# Reading the FliJ interface one mutation at a time

A lone tryptophan sits among the tyrosines and phenylalanines of a mostly helical site on FliJ, a flagellar protein from Sphaerotilaceae. That site is the target for a 67-residue minibinder.

Target sequence: MTHPTLQPLFVLLEQAEQARDDIVAQQARAEQAHAAAQAQQAQLHGYRQDYQQRWRQQFAQGVAIALANCYHDFAGRLDGVVEMQSEQVTRAAQAIEQLRERRLAAELRVASVRKLIERREALMRAQGERREQKGADELASRAAWQRLQQGNVFDMA

Starting binder: SSKKIGRIFKDMVQFDKDAYKVAVGDDKSAMKELKDFSKSKAEDLKDDGLSDEEVEELKDFIDKVFD

The two are predicted to dock like this:
Amino acid sequence: MTHPTLQPLFVLLEQAEQARDDIVAQQARAEQAHAAAQAQQAQLHGYRQDYQQRWRQQFAQGVAIALANCYHDFAGRLDGVVEMQSEQVTRAAQAIEQLRERRLAAELRVASVRKLIERREALMRAQGERREQKGADELASRAAWQRLQQGNVFDMA
Amino acid sequence: SSKKIGRIFKDMVQFDKDAYKVAVGDDKSAMKELKDFSKSKAEDLKDDGLSDEEVEELKDFIDKVFD
């Protein structure tokens, strides 16, 4: 159960924690997309390497002119898609870095709100202890004063 | 020989299609562009000595690979 004077701060904490959790979820999805893009990039690099190896012997022995042109034209197209994939990997990595910065800011805000709550709770305990001590001191003073006056009121029971 | 040229070309087409699918996935426009490119290159093989009938067989192969 939350103390009513702290309730606005706990609402703020819940909001900060939700914002942080949303960024964490976005980061997880961005990391998965980056890993998938890297896996695709590795597959395409493998295809380019295999394509070059597969036909190397044919070219060393000579190859028909139109067939050689077909090889060259496709190799150029494959190079293009490999480069496009590399750009996609770079963009995915940049998105992760931007989310890391946002996450740091969100984590710091959560920590700041938690510290504020801790400080407010400590203040409330200290104020309560001072009021209890003051009340005990007042009761002791009143009782002492009453004992000084007691000699005159013994018939009351 | 034209038979050897046809076999090498078919292997290239299959390899080209498999590599492109990794890159472009289900993009039908990109796959159609590769299909049309492959058919154009099959026609060019007449310059290497393939007959009209051999080129049509290659074009039929291309249709099967892309569908």

Every structure and outcome here is computed, and nothing has been measured in a lab.

The binder's first helix lies along that tryptophan, W55, and the target's Y47, Y51 and F74. Its second helix faces the target from A64 to R77. A script picks the mutations, and each candidate is compared with the template, the best design up to that point. Mutations always refer to the binder.

## 1. F9K

Does F9K clear the bar set by the template?

Prediction: No, it falls far short.

F9, on the first helix, rests against the target's C70. With lysine there, the binder cannot be placed on the target with any confidence, so there are no new contacts to read. A plausible cause is that a charged amine is costly to bury where a nonpolar ring fits.

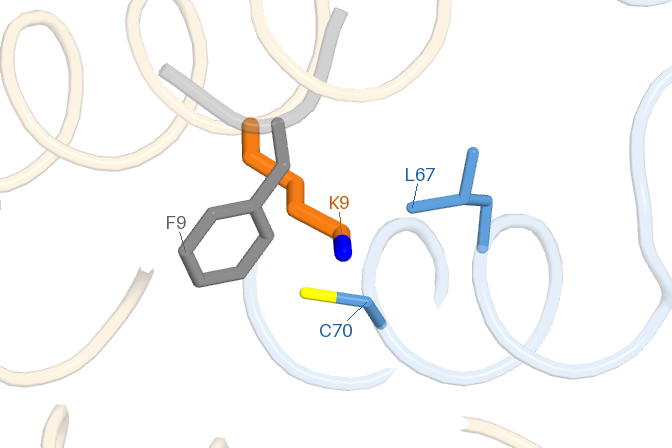
F9K beside the target's L67 and C70, with the old side chain in gray, the new one in orange and target residues in blue. In every panel, a dashed line is a polar contact in that particular model; the description keeps to bonds found in a majority of the models.

## 2. F9Y

True or false: the F9Y candidate binds less tightly than the template.

Prediction: False; binding is roughly equal.

Tyrosine keeps the contact with the target's C70 and also reaches L67 and F74. Set beside lysine, this suggests that the position suits an uncharged ring and has room for a hydroxyl. The wider reach brings no clear gain, so F9 stays.

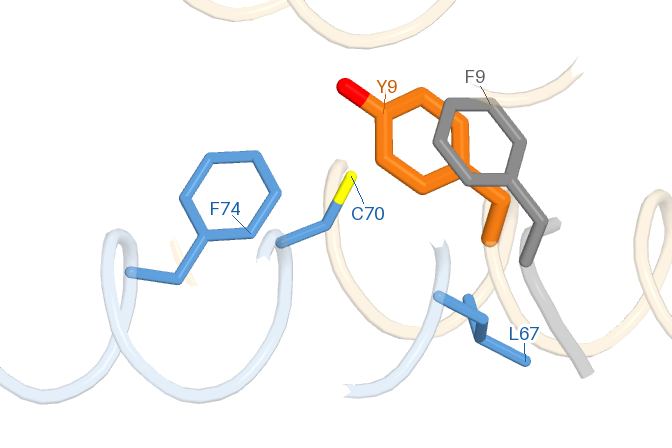
F9Y with the target's L67, C70 and F74.

## 3. F37L

Does F37L compromise binding relative to the template?

Prediction: Yes, it compromises it.

F37, on the second helix, spreads across the target's D73, F74 and R77. Leucine reaches only R77, and farther along the binder, D48 loses its hydrogen bond to the backbone of target I65. Both side chains are hydrophobic, so the likely difference is the broad, flat face of the ring. F37 stays.

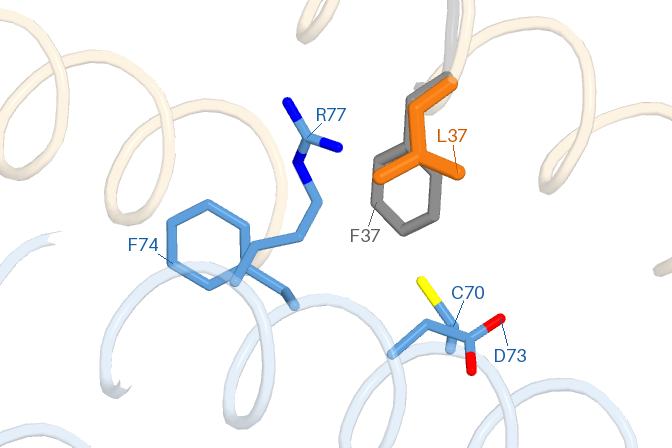
F37L with the target's C70, D73, F74 and R77.

## 4. V24Y

Does V24Y give the target a stronger partner than the template?

Prediction: Yes, a stronger partner.

V24, late in the first helix, makes no consistent contact with the target. Tyrosine is long enough to meet the target's M84, and methionine's flexible, sulfur-containing side chain generally pairs well with a ring. Elsewhere, the binder's S38 and K41 gain contact with target F74, while its F15 leaves target Y47.

The gain may come from covering new nonpolar surface, from the adjusted fit, or both. V24Y joins the template.

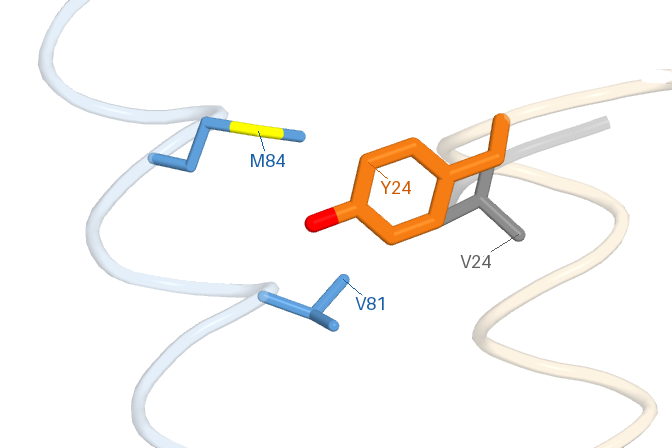
V24Y with the target's V81 and M84.

## 5. V22H

What is the net effect on binding when the template takes on V22H?

Prediction: A large net loss.

V22, on the first helix, nestles against the target's Q40, Q43 and L44, with a backbone hydrogen bond to Q40. Histidine keeps that bond, adds hydrogen bonds to Q43 and Y47, and leans on Y47. It gives up valine's snug fit, including the contact with L44.

New hydrogen bonds are no guarantee of a gain, since polar groups must shed water to form them. Compact nonpolar packing seems to matter more here, and V22 stays.

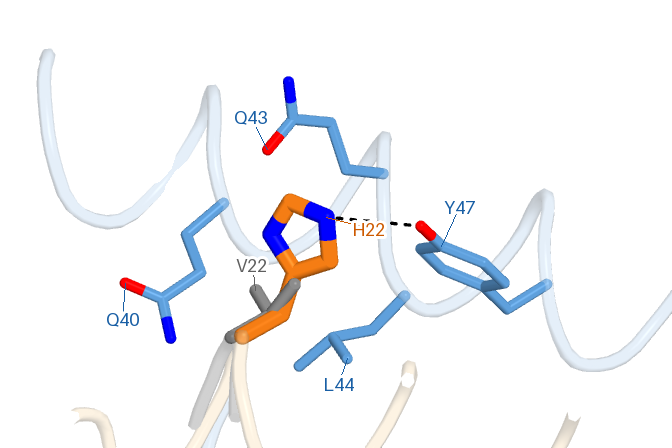
V22H with the target's Q40, Q43, L44 and Y47.

## 6. E33D

Any binding penalty from E33D?

Prediction: None; it's a bonus.

E33, on the second helix, forms a salt bridge with the target's R77, and aspartate forms it too. The only added contact is far away, between binder K4 and target Q58. A shorter side chain may hold the bridge with less freedom to lose, though the contacts alone do not establish why it helps. E33D joins V24Y in the template.

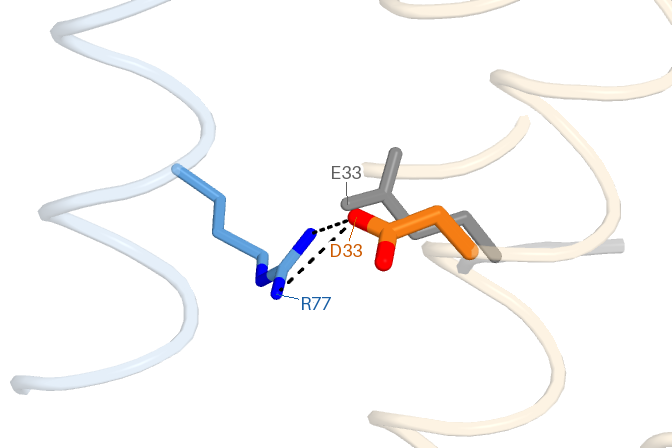
E33D with the target's R77.

## 7. D16S

Does D16S bind at least as well as the template?

Prediction: Yes, it matches it.

Aspartate and serine both touch the target's F74 from the first helix, so the charge appears dispensable. Around them, the binder's I5 gains target A64, and its F15 and A19 gain target Y47. In exchange, V13 leaves target F74, F15 leaves target W55, and Y20 loses a hydrogen bond to target R77. These shifts may cancel out, and the template keeps D16.

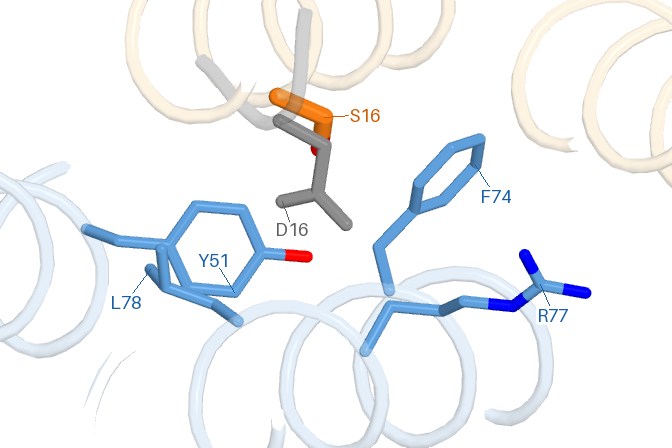
D16S with the target's Y51, F74, R77 and L78.

## 8. F15D

True or false: the F15D candidate binds less tightly than the template.

Prediction: True, it binds less tightly.

F15, midway along the first helix, lies against the target's D50, Y51, R54 and W55. Aspartate keeps Y51 and makes a salt bridge with R54, but loses the rest. The binder's D11 also leaves target W55, and the contacts of its K4 and I8 rearrange.

The salt bridge apparently cannot pay for removing a hydrophobic side chain from this aromatic patch, and the target's nearby D50 may disfavor another negative charge. F15 stays.

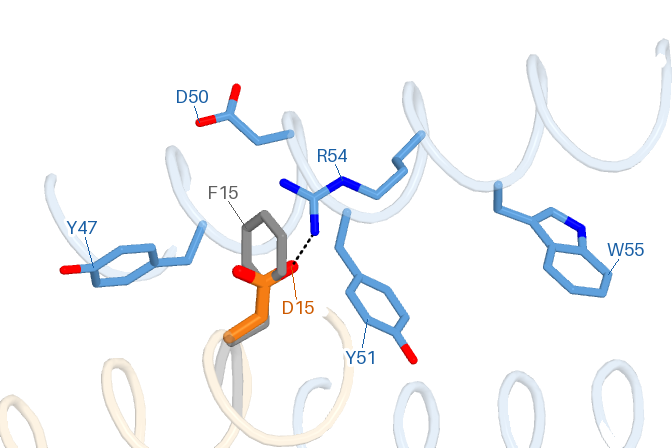
F15D with the target's Y47, D50, Y51, R54 and W55.

## 9. D48Y

Does D48Y weaken binding relative to the template?

Prediction: Yes, it weakens it.

D48, on the second helix, touches the target's A64 and A66 and hydrogen-bonds to the backbone of I65, A66 and L67. There a target loop turns into a helix, a place where free backbone NH groups typically welcome a carboxylate.

Tyrosine loses those bonds and touches only A66, which probably explains the drop. The binder's K4, I8 and F15 also lose contacts. D48 stays.

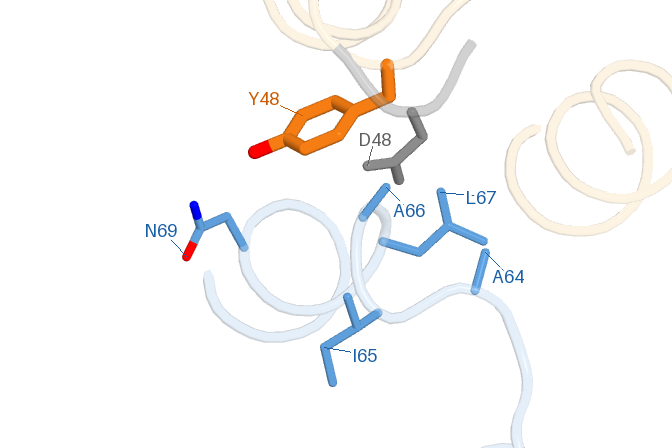
D48Y with the target's A64, I65, A66, L67 and N69.

## 10. D11E

Does the target find a stronger partner in D11E?

Prediction: No, an equivalent one.

D11, on the first helix, rests against the target's W55. The longer glutamate keeps that contact, hydrogen-bonds to W55 and reaches R54 for a salt bridge. Competition from water and the cost of fixing a flexible side chain may offset these additions. The template keeps D11.

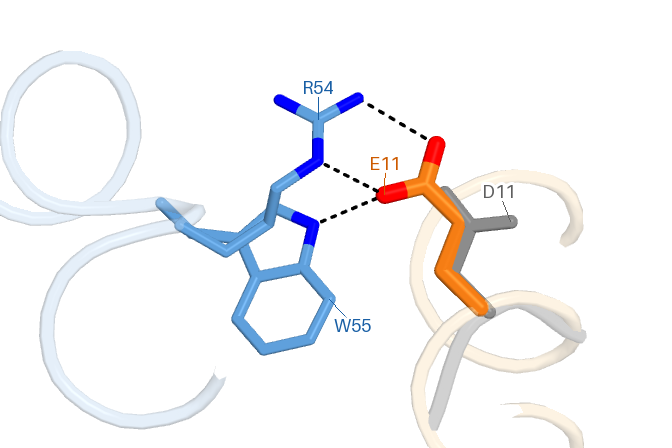
D11E with the target's R54 and W55.

## 11. K4V

What does K4V do to binding overall?

Prediction: No net effect.

K4, near the start of the first helix, touches the target's Q58. The shorter valine has no lasting target contact, while binder A19 picks up target Y47. The contact with Q58 therefore looks peripheral and easy to give up. With nothing gained, K4 stays.

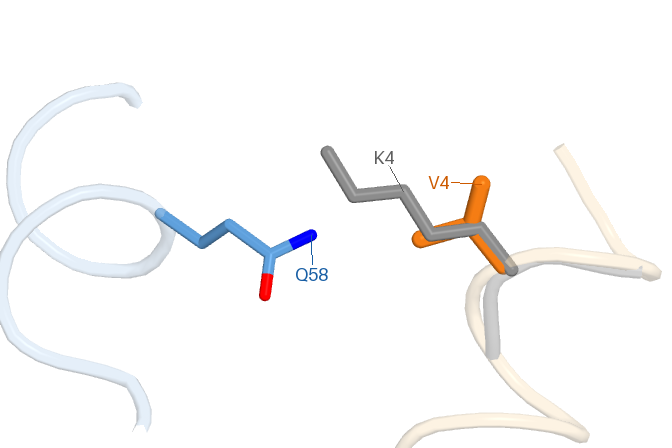
K4V with the target's Q58.

## 12. F15I

Is there a binding penalty for F15I?

Prediction: None, and no bonus either.

Isoleucine keeps phenylalanine's contacts with the target's Y51 and R54, and trades D50 and W55 for Y47. Binder A19 also meets target Y47. Since aspartate does poorly here and isoleucine holds its own, the position seems to need hydrophobic bulk, with aromaticity optional. The template keeps F15.

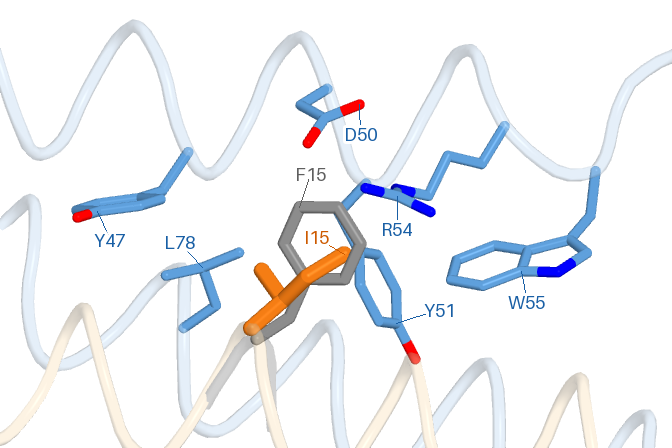
F15I with the target's Y47, D50, Y51, R54, W55 and L78.

## 13. S29E

Does S29E meet the template's standard?

Prediction: Yes, it matches it.

Neither serine nor glutamate at this second-helix position keeps up any contact with the target, so the added charge has no evident partner. Binder K4 leaves target Q58 and binder I8 leaves target F59 at no apparent cost, a hint that these contacts are minor. S29 stays.

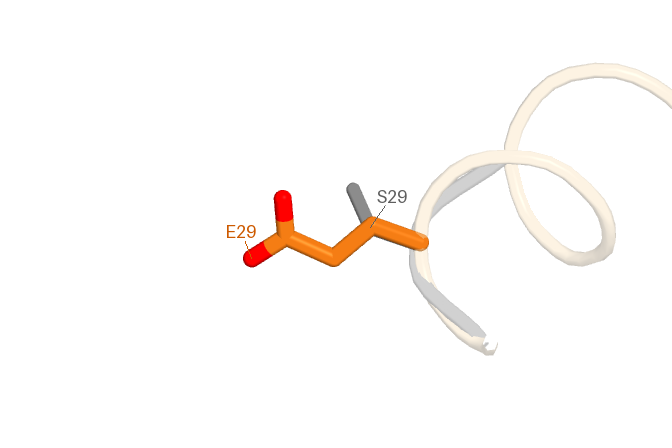
S29E, with no target residue near enough to be drawn.

## 14. L34Y

True or false: L34Y loosens the binder's hold on the target.

Prediction: True, it binds less tightly.

L34, on the second helix, only grazes the target's F74 and R77, while tyrosine presses against both. The first helix shifts in response. Its I5, F15 and D16 gain contacts, but K4, I8 and F9 lose the target's Q58, W55 and C70, respectively.

The larger ring may act as a wedge, improving local contact while disturbing how the two helices sit. L34 stays.

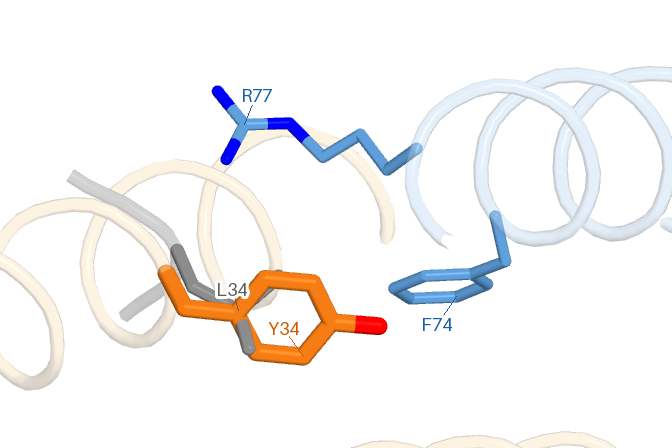
L34Y with the target's F74 and R77.

## 15. D44E

Does D44E come at the expense of binding?

Prediction: No, it matches the template.

D44, on the second helix, just brushes the target's A66. Glutamate brings its negative charge near the target's D73, which could be repulsive. Water may screen the pair, or the side chain may move aside. D44 stays.

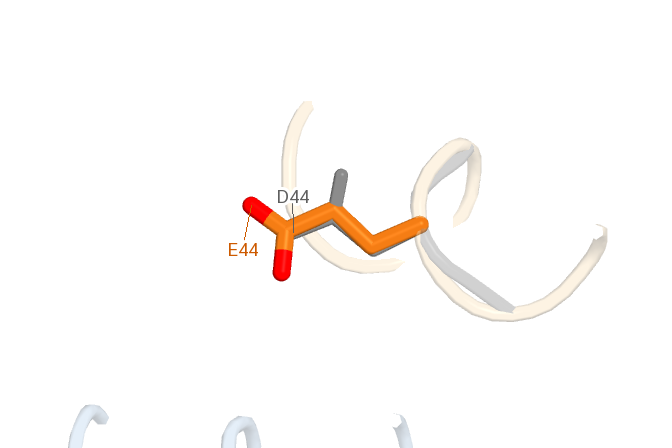
D44E, with no target residue drawn because none lies close enough.

## 16. S38A

Does S38A make a stronger partner for the target?

Prediction: No, an equivalent one.

Serine and alanine both sit against the target's F74 from the second helix, and the other contacts hold steady. The hydroxyl appears to contribute little, with either small side chain fitting beside the ring. S38 stays.

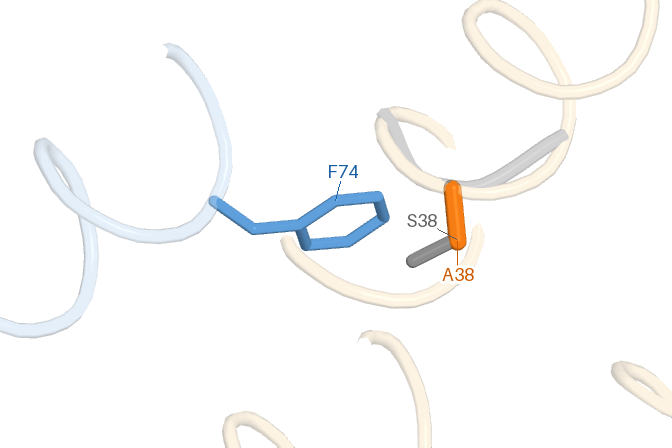
S38A with the target's F74.

## 17. D48L

What is the net effect of D48L on binding?

Prediction: A net loss.

Leucine touches the target's A66 and L67, a reasonable match for nonpolar neighbors. However, its side chain cannot accept the hydrogen bonds that aspartate takes from the target backbone. Binder D11 and F15 also leave target W55, and K4 leaves target Q58. As with tyrosine, the missing bonds are the likely cause, and D48 stays.

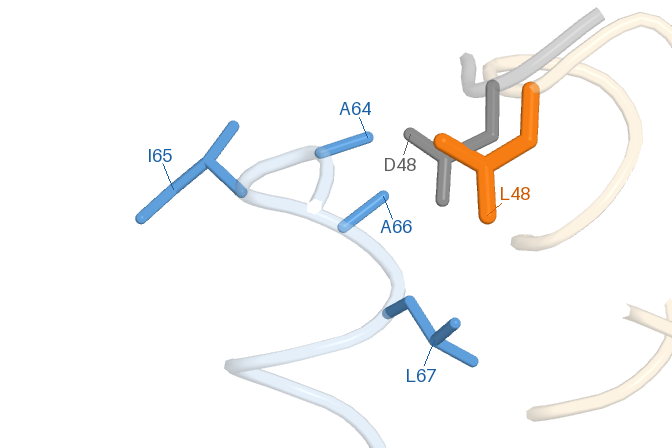
D48L with the target's A64, I65, A66 and L67.

## 18. D48M

Any binding penalty from D48M?

Prediction: Yes, a penalty.

Methionine preserves aspartate's contacts with the target's A64 and A66 but lacks its bonds to the backbone. The binder's K4, I8 and F15 shift or lose contacts too. Aromatic, branched and flexible replacements all fall short here, which points to the carboxylate's hydrogen bonds as the feature that matters. D48 stays.

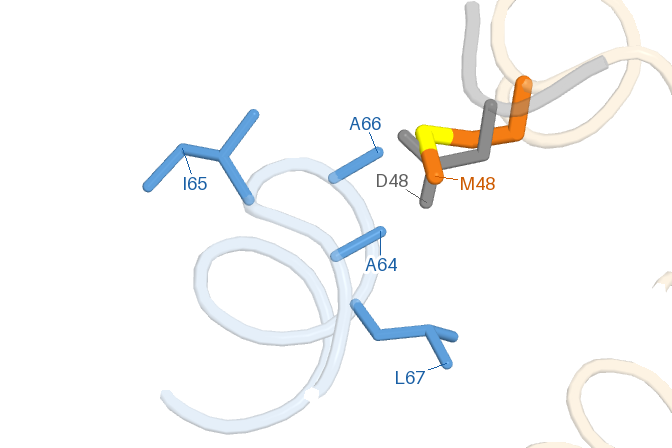
D48M with the target's A64, I65, A66 and L67.

## 19. V13S

Does V13S clear the template's bar?

Prediction: No, it falls far short.

V13, on the first helix, touches the target's F74, and so does serine. The binder's K4, I8 and F15 lose the target's Q58, F59 and W55, respectively, but each of those losses also appears in a candidate that matches the template.

The contacts therefore do not explain a drop this large. Valine may supply nonpolar surface that seals the interface or supports the binder's own core. V13 stays.

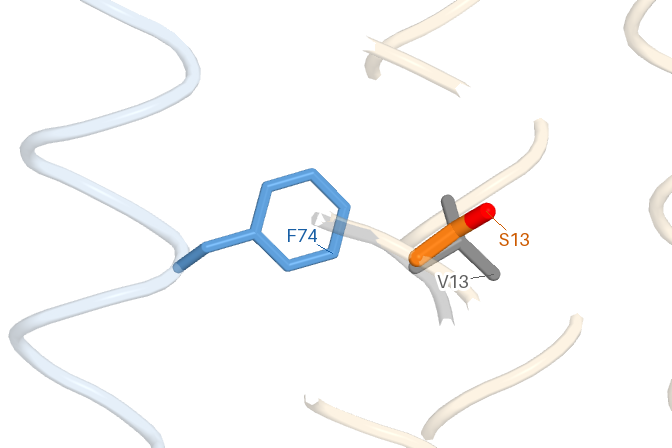
V13S with the target's F74.

## What FliJ wants from a binder

The best design overall is V24Y+E33D, which has a confidently modelled interface and is predicted to bind better than the starting binder.

Final binder: SSKKIGRIFKDMVQFDKDAYKVAYGDDKSAMKDLKDFSKSKAEDLKDDGLSDEEVEELKDFIDKVFD

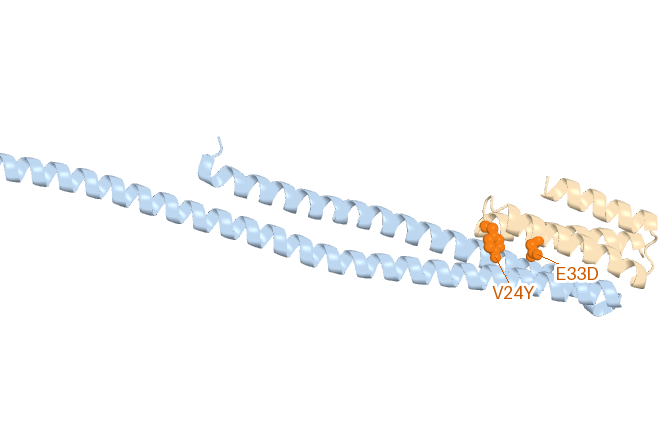
The final complex, with the target in pale blue, the binder in pale orange and the side chains of V24Y+E33D as orange spheres.

Along the first helix, the predictions favor an uncharged ring at binder position 9, valine at 13 and 22, and hydrophobic bulk at 15. Tyrosine at 24 extends that surface to the target's M84. The binder's I8 and M12 also sit against the target's W55 and L67, though no candidate tests them.

On the second helix, they favor phenylalanine at binder position 37 across the target's D73, F74 and R77, a short aspartate at 33 paired with R77, and aspartate at 48 to meet the target backbone from I65 to L67. Binder positions 4, 11, 16, 29, 38 and 44 tolerate the substitutions tried.

The predictions disfavor lysine at 9, serine at 13, aspartate at 15, histidine at 22, tyrosine at 34, leucine at 37 and hydrophobic replacements at 48. On this surface, they favor preserving the nonpolar fit and the bonds to the target backbone over trading either for a new contact.